Reshaping a nanobody against a Sphingobacterium HPt domain

The target is an HPt domain-containing protein from Sphingobacterium: MNEEYTVIDPLTIQQNMMQNTELIRQFLELYLVQIPVDFAALTEAMGNGQQTEISSKAHHIKPTMEYIGASHLREQLQELETAAKNDADMATLQKLYAPLKKQFSSLLSEISRYLQNL

The starting binder is a nanobody, numbered sequentially along its chain: QVQLQESGGGLVQPGGSLRLSCAASGFTYPRTLYSWVRQAPGEGREWVSDITYRDGRTFYADSVKGRFTIARDNVKNTLYLLMDSLKSDDTAVYYCARTDIILGYHGLQLPFHWGQGTQVTVSS

The site is mostly helical. The target offers greasy side chains at M17, M18, L23, F27, L30, Y31 and Y67, alongside polar ones at N20, E22, Q26, E29 and H60. All structures and effects on binding here come from computation, not experiment.

The first variant makes three changes to the binder: S35->M, T52->S and L110->F. S35 and T52 only graze the target, while L110, in CDR3, rests on target L23 and F27. The predicted outcome for binding is a decline. No reliable pose emerges, so the cause stays open.

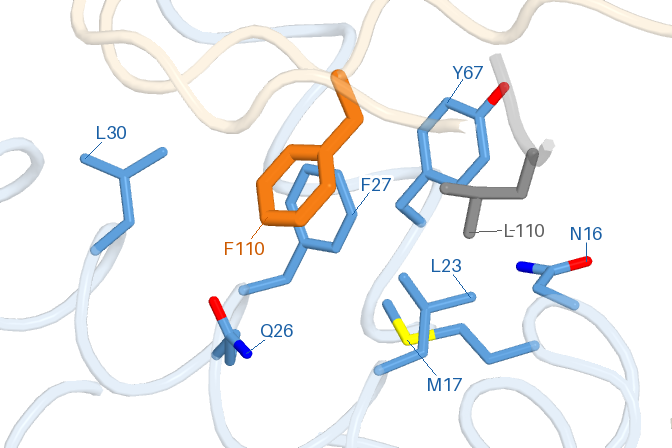
L110->F, overlaid on the parent's pose near target L23, F27 and Y67, with the old side chain gray, the new one orange and target residues blue. Only one of the repeated predictions is pictured each time, with dashes for its possible hydrogen bonds; the text follows the consensus of the predictions, so the two can differ.

In CDR3, Y105 brushes target L30, while H106 hydrogen-bonds to target D38 and T64 and leans on H60. After Y105->S and H106->G, the binder is predicted to hold on more tightly, and this becomes the parent sequence for further changes. Both new residues merely skim target H60, but binder R31, I101 and L103 find new packing. Smaller side chains may let the loop settle differently, outweighing the lost bonds.

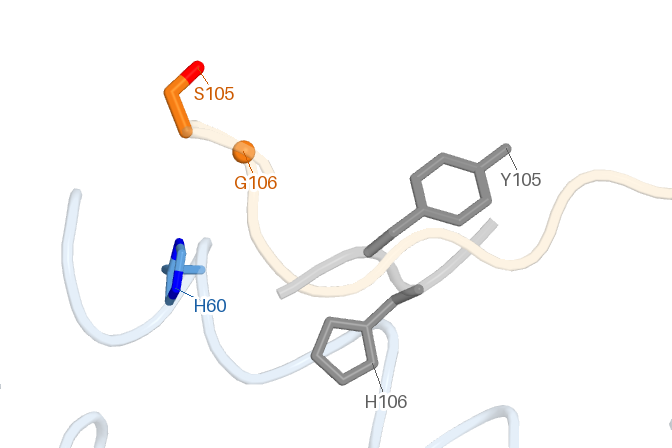
H106->G and Y105->S beside target H60, with the old binder overlaid on the new pose.

Next come G107->A and L108->S. The G107 backbone hydrogen-bonds to target H60, and L108 lies against target F27 and Y31. The pair weakens predicted affinity and yields no dependable pose. Serine may be too small and polar for those rings, or alanine may restrict the loop.

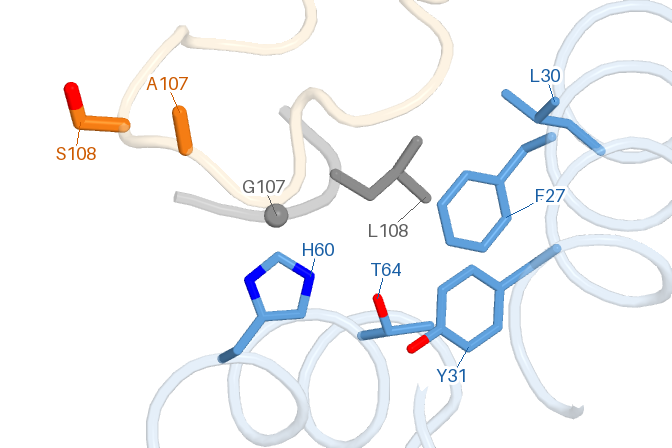
L108->S and G107->A, overlaid on the parent's pose near target F27, Y31 and H60.

Binder R31 meets target L30, S35 grazes N20, and I101 nestles against L23, Q26 and F27. For predicted binding, the combination R31->K, S35->G and I101->T is strongly detrimental. There is no trustworthy pose, though threonine plausibly covers less of the greasy patch.

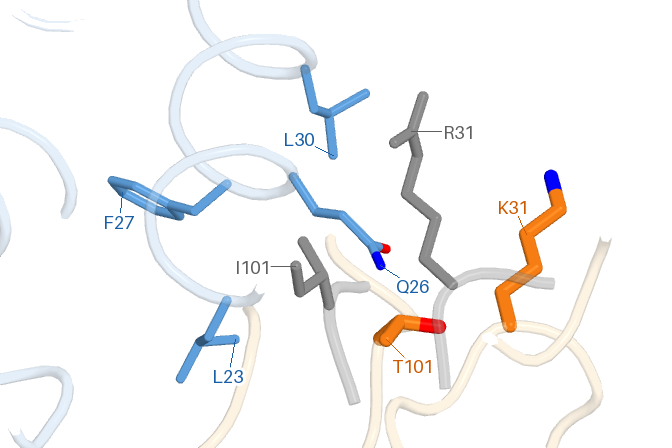
I101->T and R31->K, overlaid on the parent's pose near target L23, F27 and L30.

Another variant combines S35->L and I101->M with L33->Y, replacing a leucine that touches target L23. With these applied, binding is expected to be greatly reduced. No pose is convincing; three bulkier or longer side chains may crowd the interface.

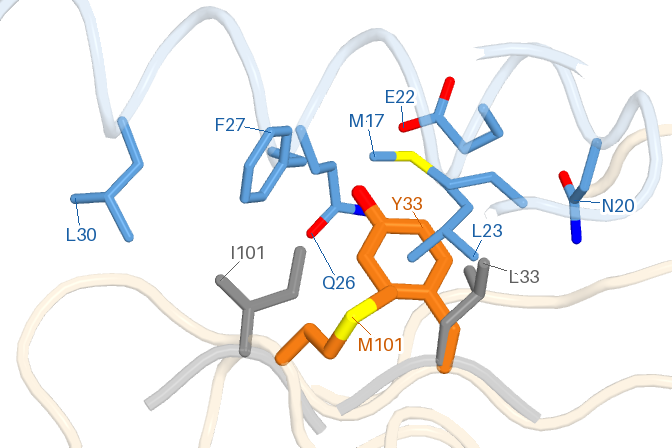
I101->M and L33->Y, overlaid on the parent's pose near target E22, L23 and F27.

The changes R31->N, D50->T and I101->F revisit two of those positions and replace an aspartate that hydrogen-bonds to target N20. The predicted outcome is a steep decline, without a reliable pose. All three variants replacing I101 fare badly, which suggests its shape matters, though none isolates it.

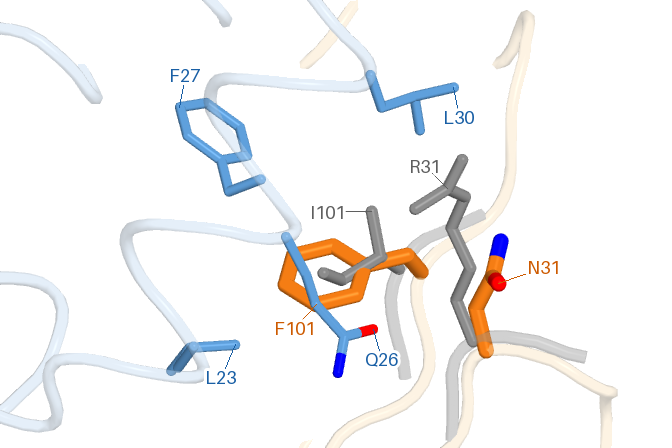
I101->F and R31->N, overlaid on the parent's pose near target L23, F27 and L30.

In the parent sequence, R31 still meets target L30, T52 skims E22 and Q26, and L108 contacts F27 and Y31. After R31->H, T52->R and L108->V, the modelled grip is much tighter, and all three are carried forward. H31 keeps its L30 contact and adds a backbone hydrogen bond to target Q26, while R52 makes only glancing contact. V108 reaches target P63, T64 and Y67 as well as F27 and Y31, so the shorter side chain may seat more snugly.

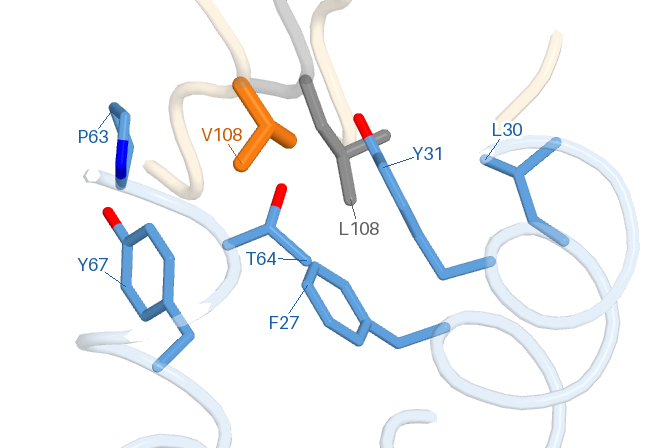
L108->V among target F27, Y31, P63, T64 and Y67.

Now take R57->K, G106->H and V108->L. R57 has no lasting contact, G106 skims target H59, H60 and P63, and V108 fills the pocket just described. This set sharply weakens predicted affinity. K57 and H106 contribute little contact, and L108 packs against only target L30 and Y31, suggesting that leucine fits the pocket less well.

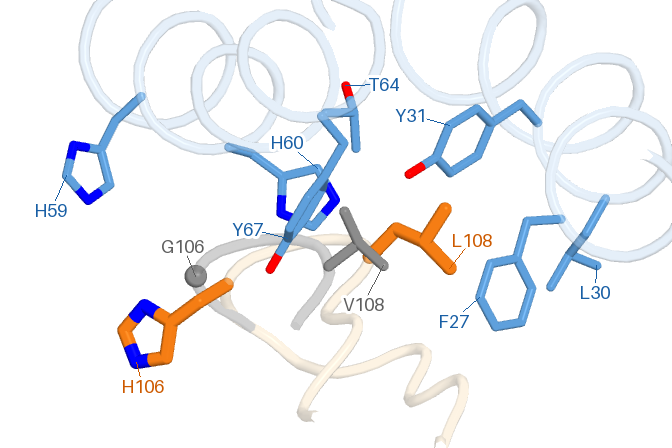
V108->L and G106->H near target F27, L30, Y31 and H60.

The combination S105->H, G106->Q and V108->K alters the same stretch, where the S105 backbone hydrogen-bonds to target H60. As far as computed binding goes, it is highly detrimental. No dependable pose results, but burying a charged lysine among aromatic rings would probably be costly.

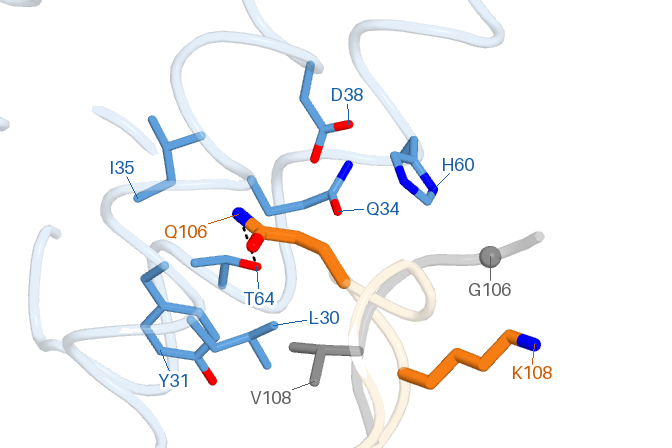
V108->K and G106->Q near target Y31, Q34, D38 and H60.

Binder H31 engages target Q26 and L30, Y53 has no regular partner, and T99 rests on target L23. With H31->N, Y53->W and T99->H applied, predicted binding is roughly maintained, and the parent sequence stays. N31 keeps the backbone bond and H99 adds target M18, but binder N31, F112 and W114 lose packing. Gains and losses may cancel.

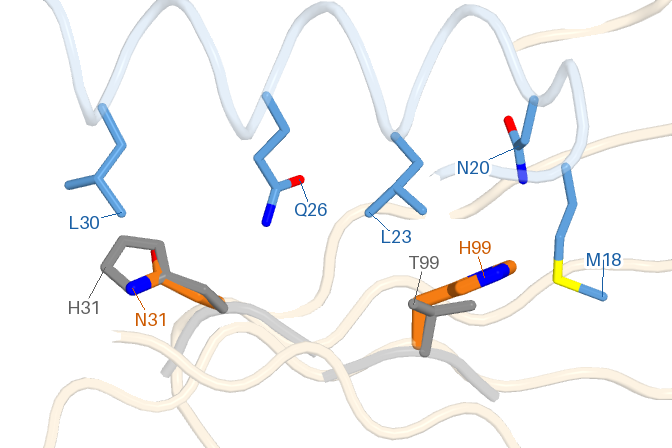
H31->N and T99->H near target M18, L23, Q26 and L30.

A single change, T99->I, replaces that same threonine against target L23. The predicted outcome is a large decline. I99 still touches L23, but binder W47 and G107 lose their hydrogen bonds to target M18 and H60 as other contacts form. The extra bulk may shift how the whole binder sits.

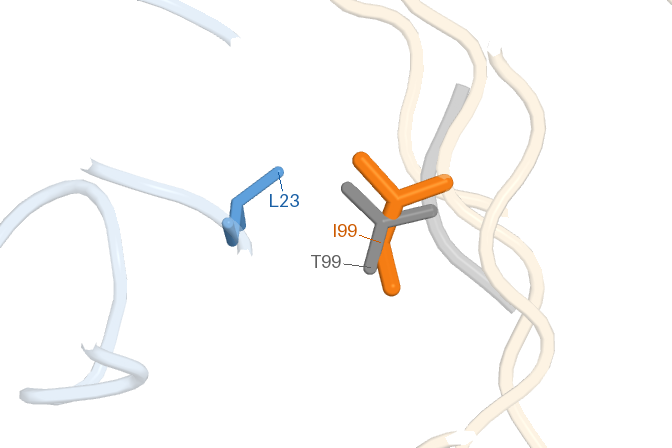
T99->I beside target L23.

In CDR2, R52 lightly touches target Q26 and E29, and R54 has no stable contact. After R52->Y and R54->Y, the binder is expected to hold on more loosely. Y52 hydrogen-bonds to the target E22 backbone and lies against Q26, which Y54 grazes. Binder H31 loses its bond to Q26, and L103 leaves target Q34, so the new contacts may displace more useful ones.

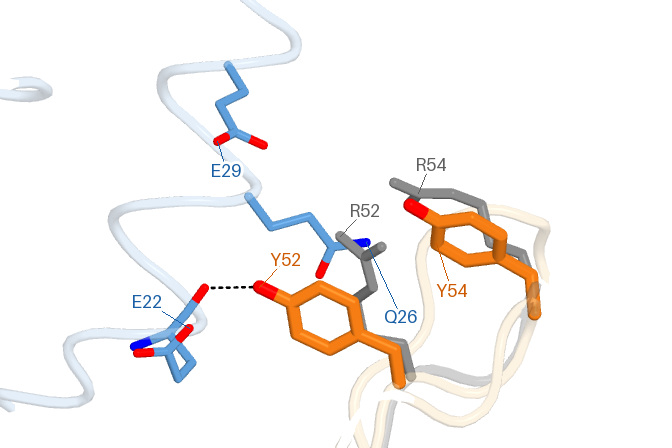
R52->Y and R54->Y near target E22, Q26 and E29.

The change G106->S replaces the glycine that skims target H59, H60 and P63. It improves predicted affinity and joins the parent sequence. Serine makes the same faint contacts, so these do not explain the gain; it may steady the loop.

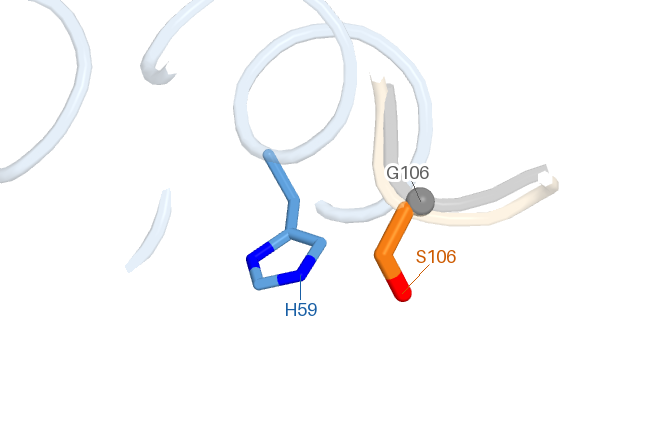
G106->S beside target H59.

Binder L110 sits against target M17, F27 and Y67, and its backbone hydrogen-bonds to Y67. For modelled binding, L110->G is severely detrimental. No reliable pose remains, probably because glycine gives up the hydrophobic packing and loosens the backbone.

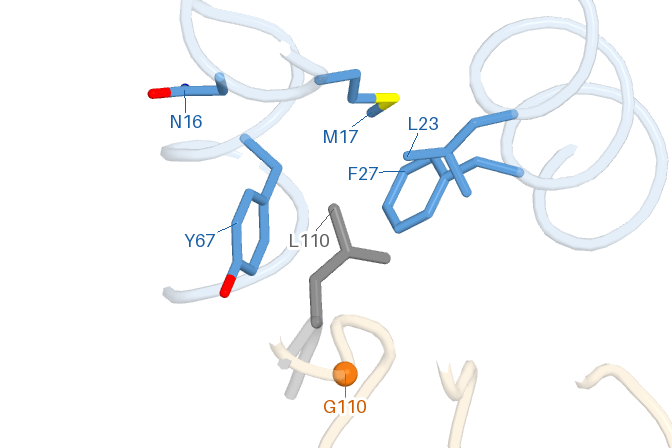
L110->G, overlaid on the parent's pose near target M17, F27 and Y67.

Binder F59 leans on target E22, and L103 on target Q34. With F59->N, L103->P and L110->T applied, binding is predicted to be much reduced. Without a credible pose the blame cannot be divided, although losing L110 is a likely contributor.

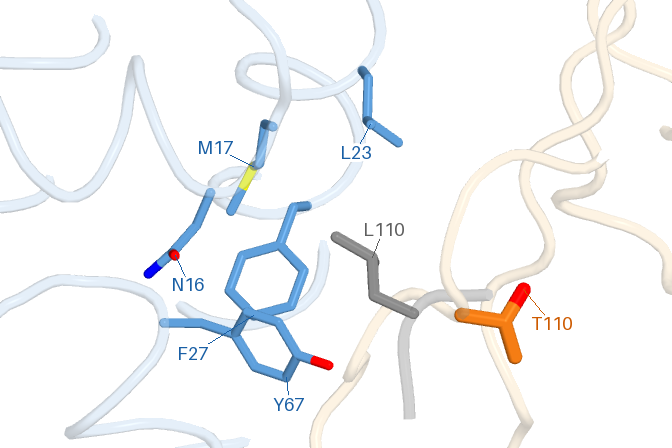
L110->T, overlaid on the parent's pose near target M17, F27 and Y67.

The changes S35->L and D50->T fall near target N20, which S35 grazes and D50 hydrogen-bonds to; D50 also touches target E22. The computed outcome is a steep decline in binding, with no dependable pose. Threonine may miss the hydrogen bond, or leucine may crowd this polar spot.

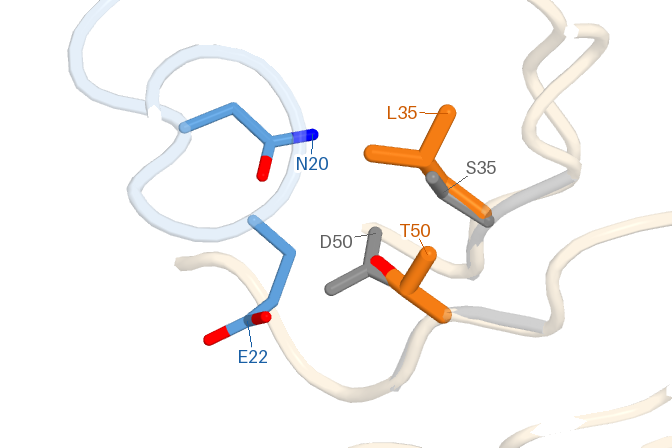
D50->T and S35->L, overlaid on the parent's pose near target N20 and E22.

Binder L33 covers target E22 and L23, while G104 just reaches H60. After L33->T and G104->Q, the predicted hold is looser. T33 hydrogen-bonds to target Q26 and the Q104 backbone to H60, but binder H31 loses its own Q26 bond. The new polar contacts apparently do not repay that loss and the leucine's packing.

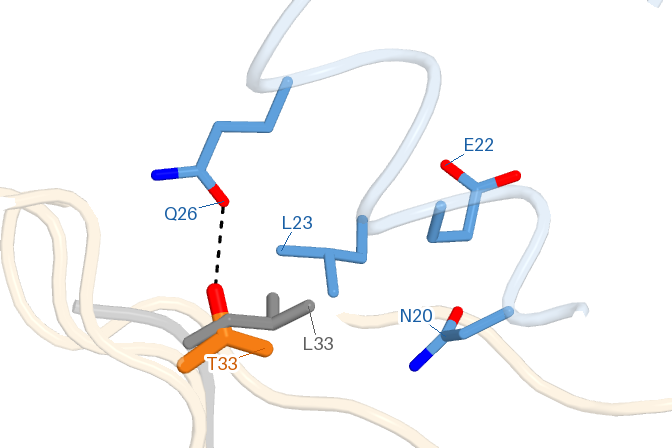
L33->T near target E22, L23 and Q26.

Next are I102->L, at a position without lasting contact, and V108->L, in the pocket lined by target F27, Y31, P63, T64 and Y67. The pair greatly weakens predicted affinity. L102 stays unengaged, while L108 trades target P63, T64 and Y67 for L30 and Q34. Leucine again seems too long to sit where valine does.

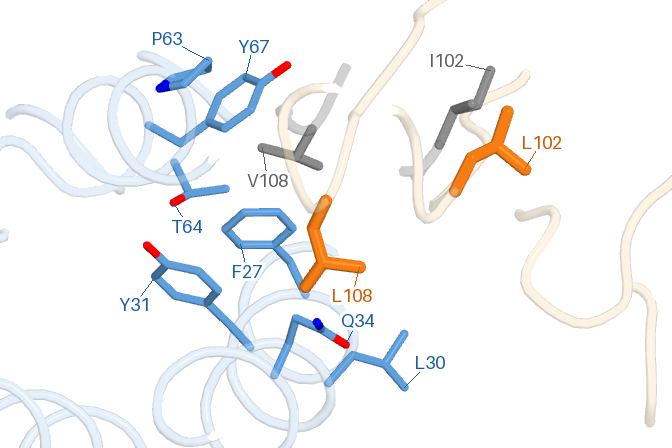
V108->L and I102->L near target F27, L30, Y31 and Q34.

The best design overall carries R31->H, T52->R, Y105->S, H106->S and L108->V: QVQLQESGGGLVQPGGSLRLSCAASGFTYPHTLYSWVRQAPGEGREWVSDIRYRDGRTFYADSVKGRFTIARDNVKNTLYLLMDSLKSDDTAVYYCARTDIILGSSGVQLPFHWGQGTQVTVSS

It is predicted to bind far better than the starting nanobody, with a confidently modelled interface in which R52 forms a salt bridge with target E29.

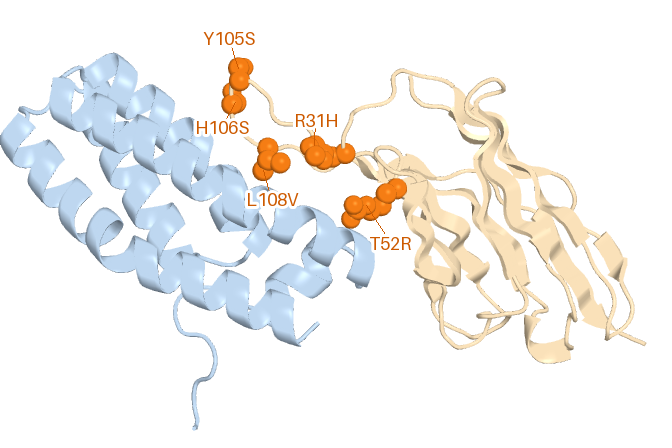
The final complex, with the target pale blue, the binder pale orange and side chains that differ from the start as orange spheres.

The predictions favor a binder whose CDR3 surrounds target F27 with closely fitted aliphatic side chains: isoleucine at 101, compact valine at 108 and leucine at 110. They also favor small residues at 105 to 107, where the backbone bonds to target H60, with serine preferred to glycine at 106. Binder L33, W47, F112 and W114 cover the stretch from target M17 to L23, while binder H31, D50 and R52 supply polar links to target Q26, N20 and E29, respectively.

The clearest things to avoid are glycine at binder position 110 and isoleucine at 99, each tried alone. Combined changes also argue against leucine, serine or lysine at 108, and against replacing L33, S35, D50 or I101. In these models, the target rewards a close fit more than extra bulk or extra hydrogen bonds.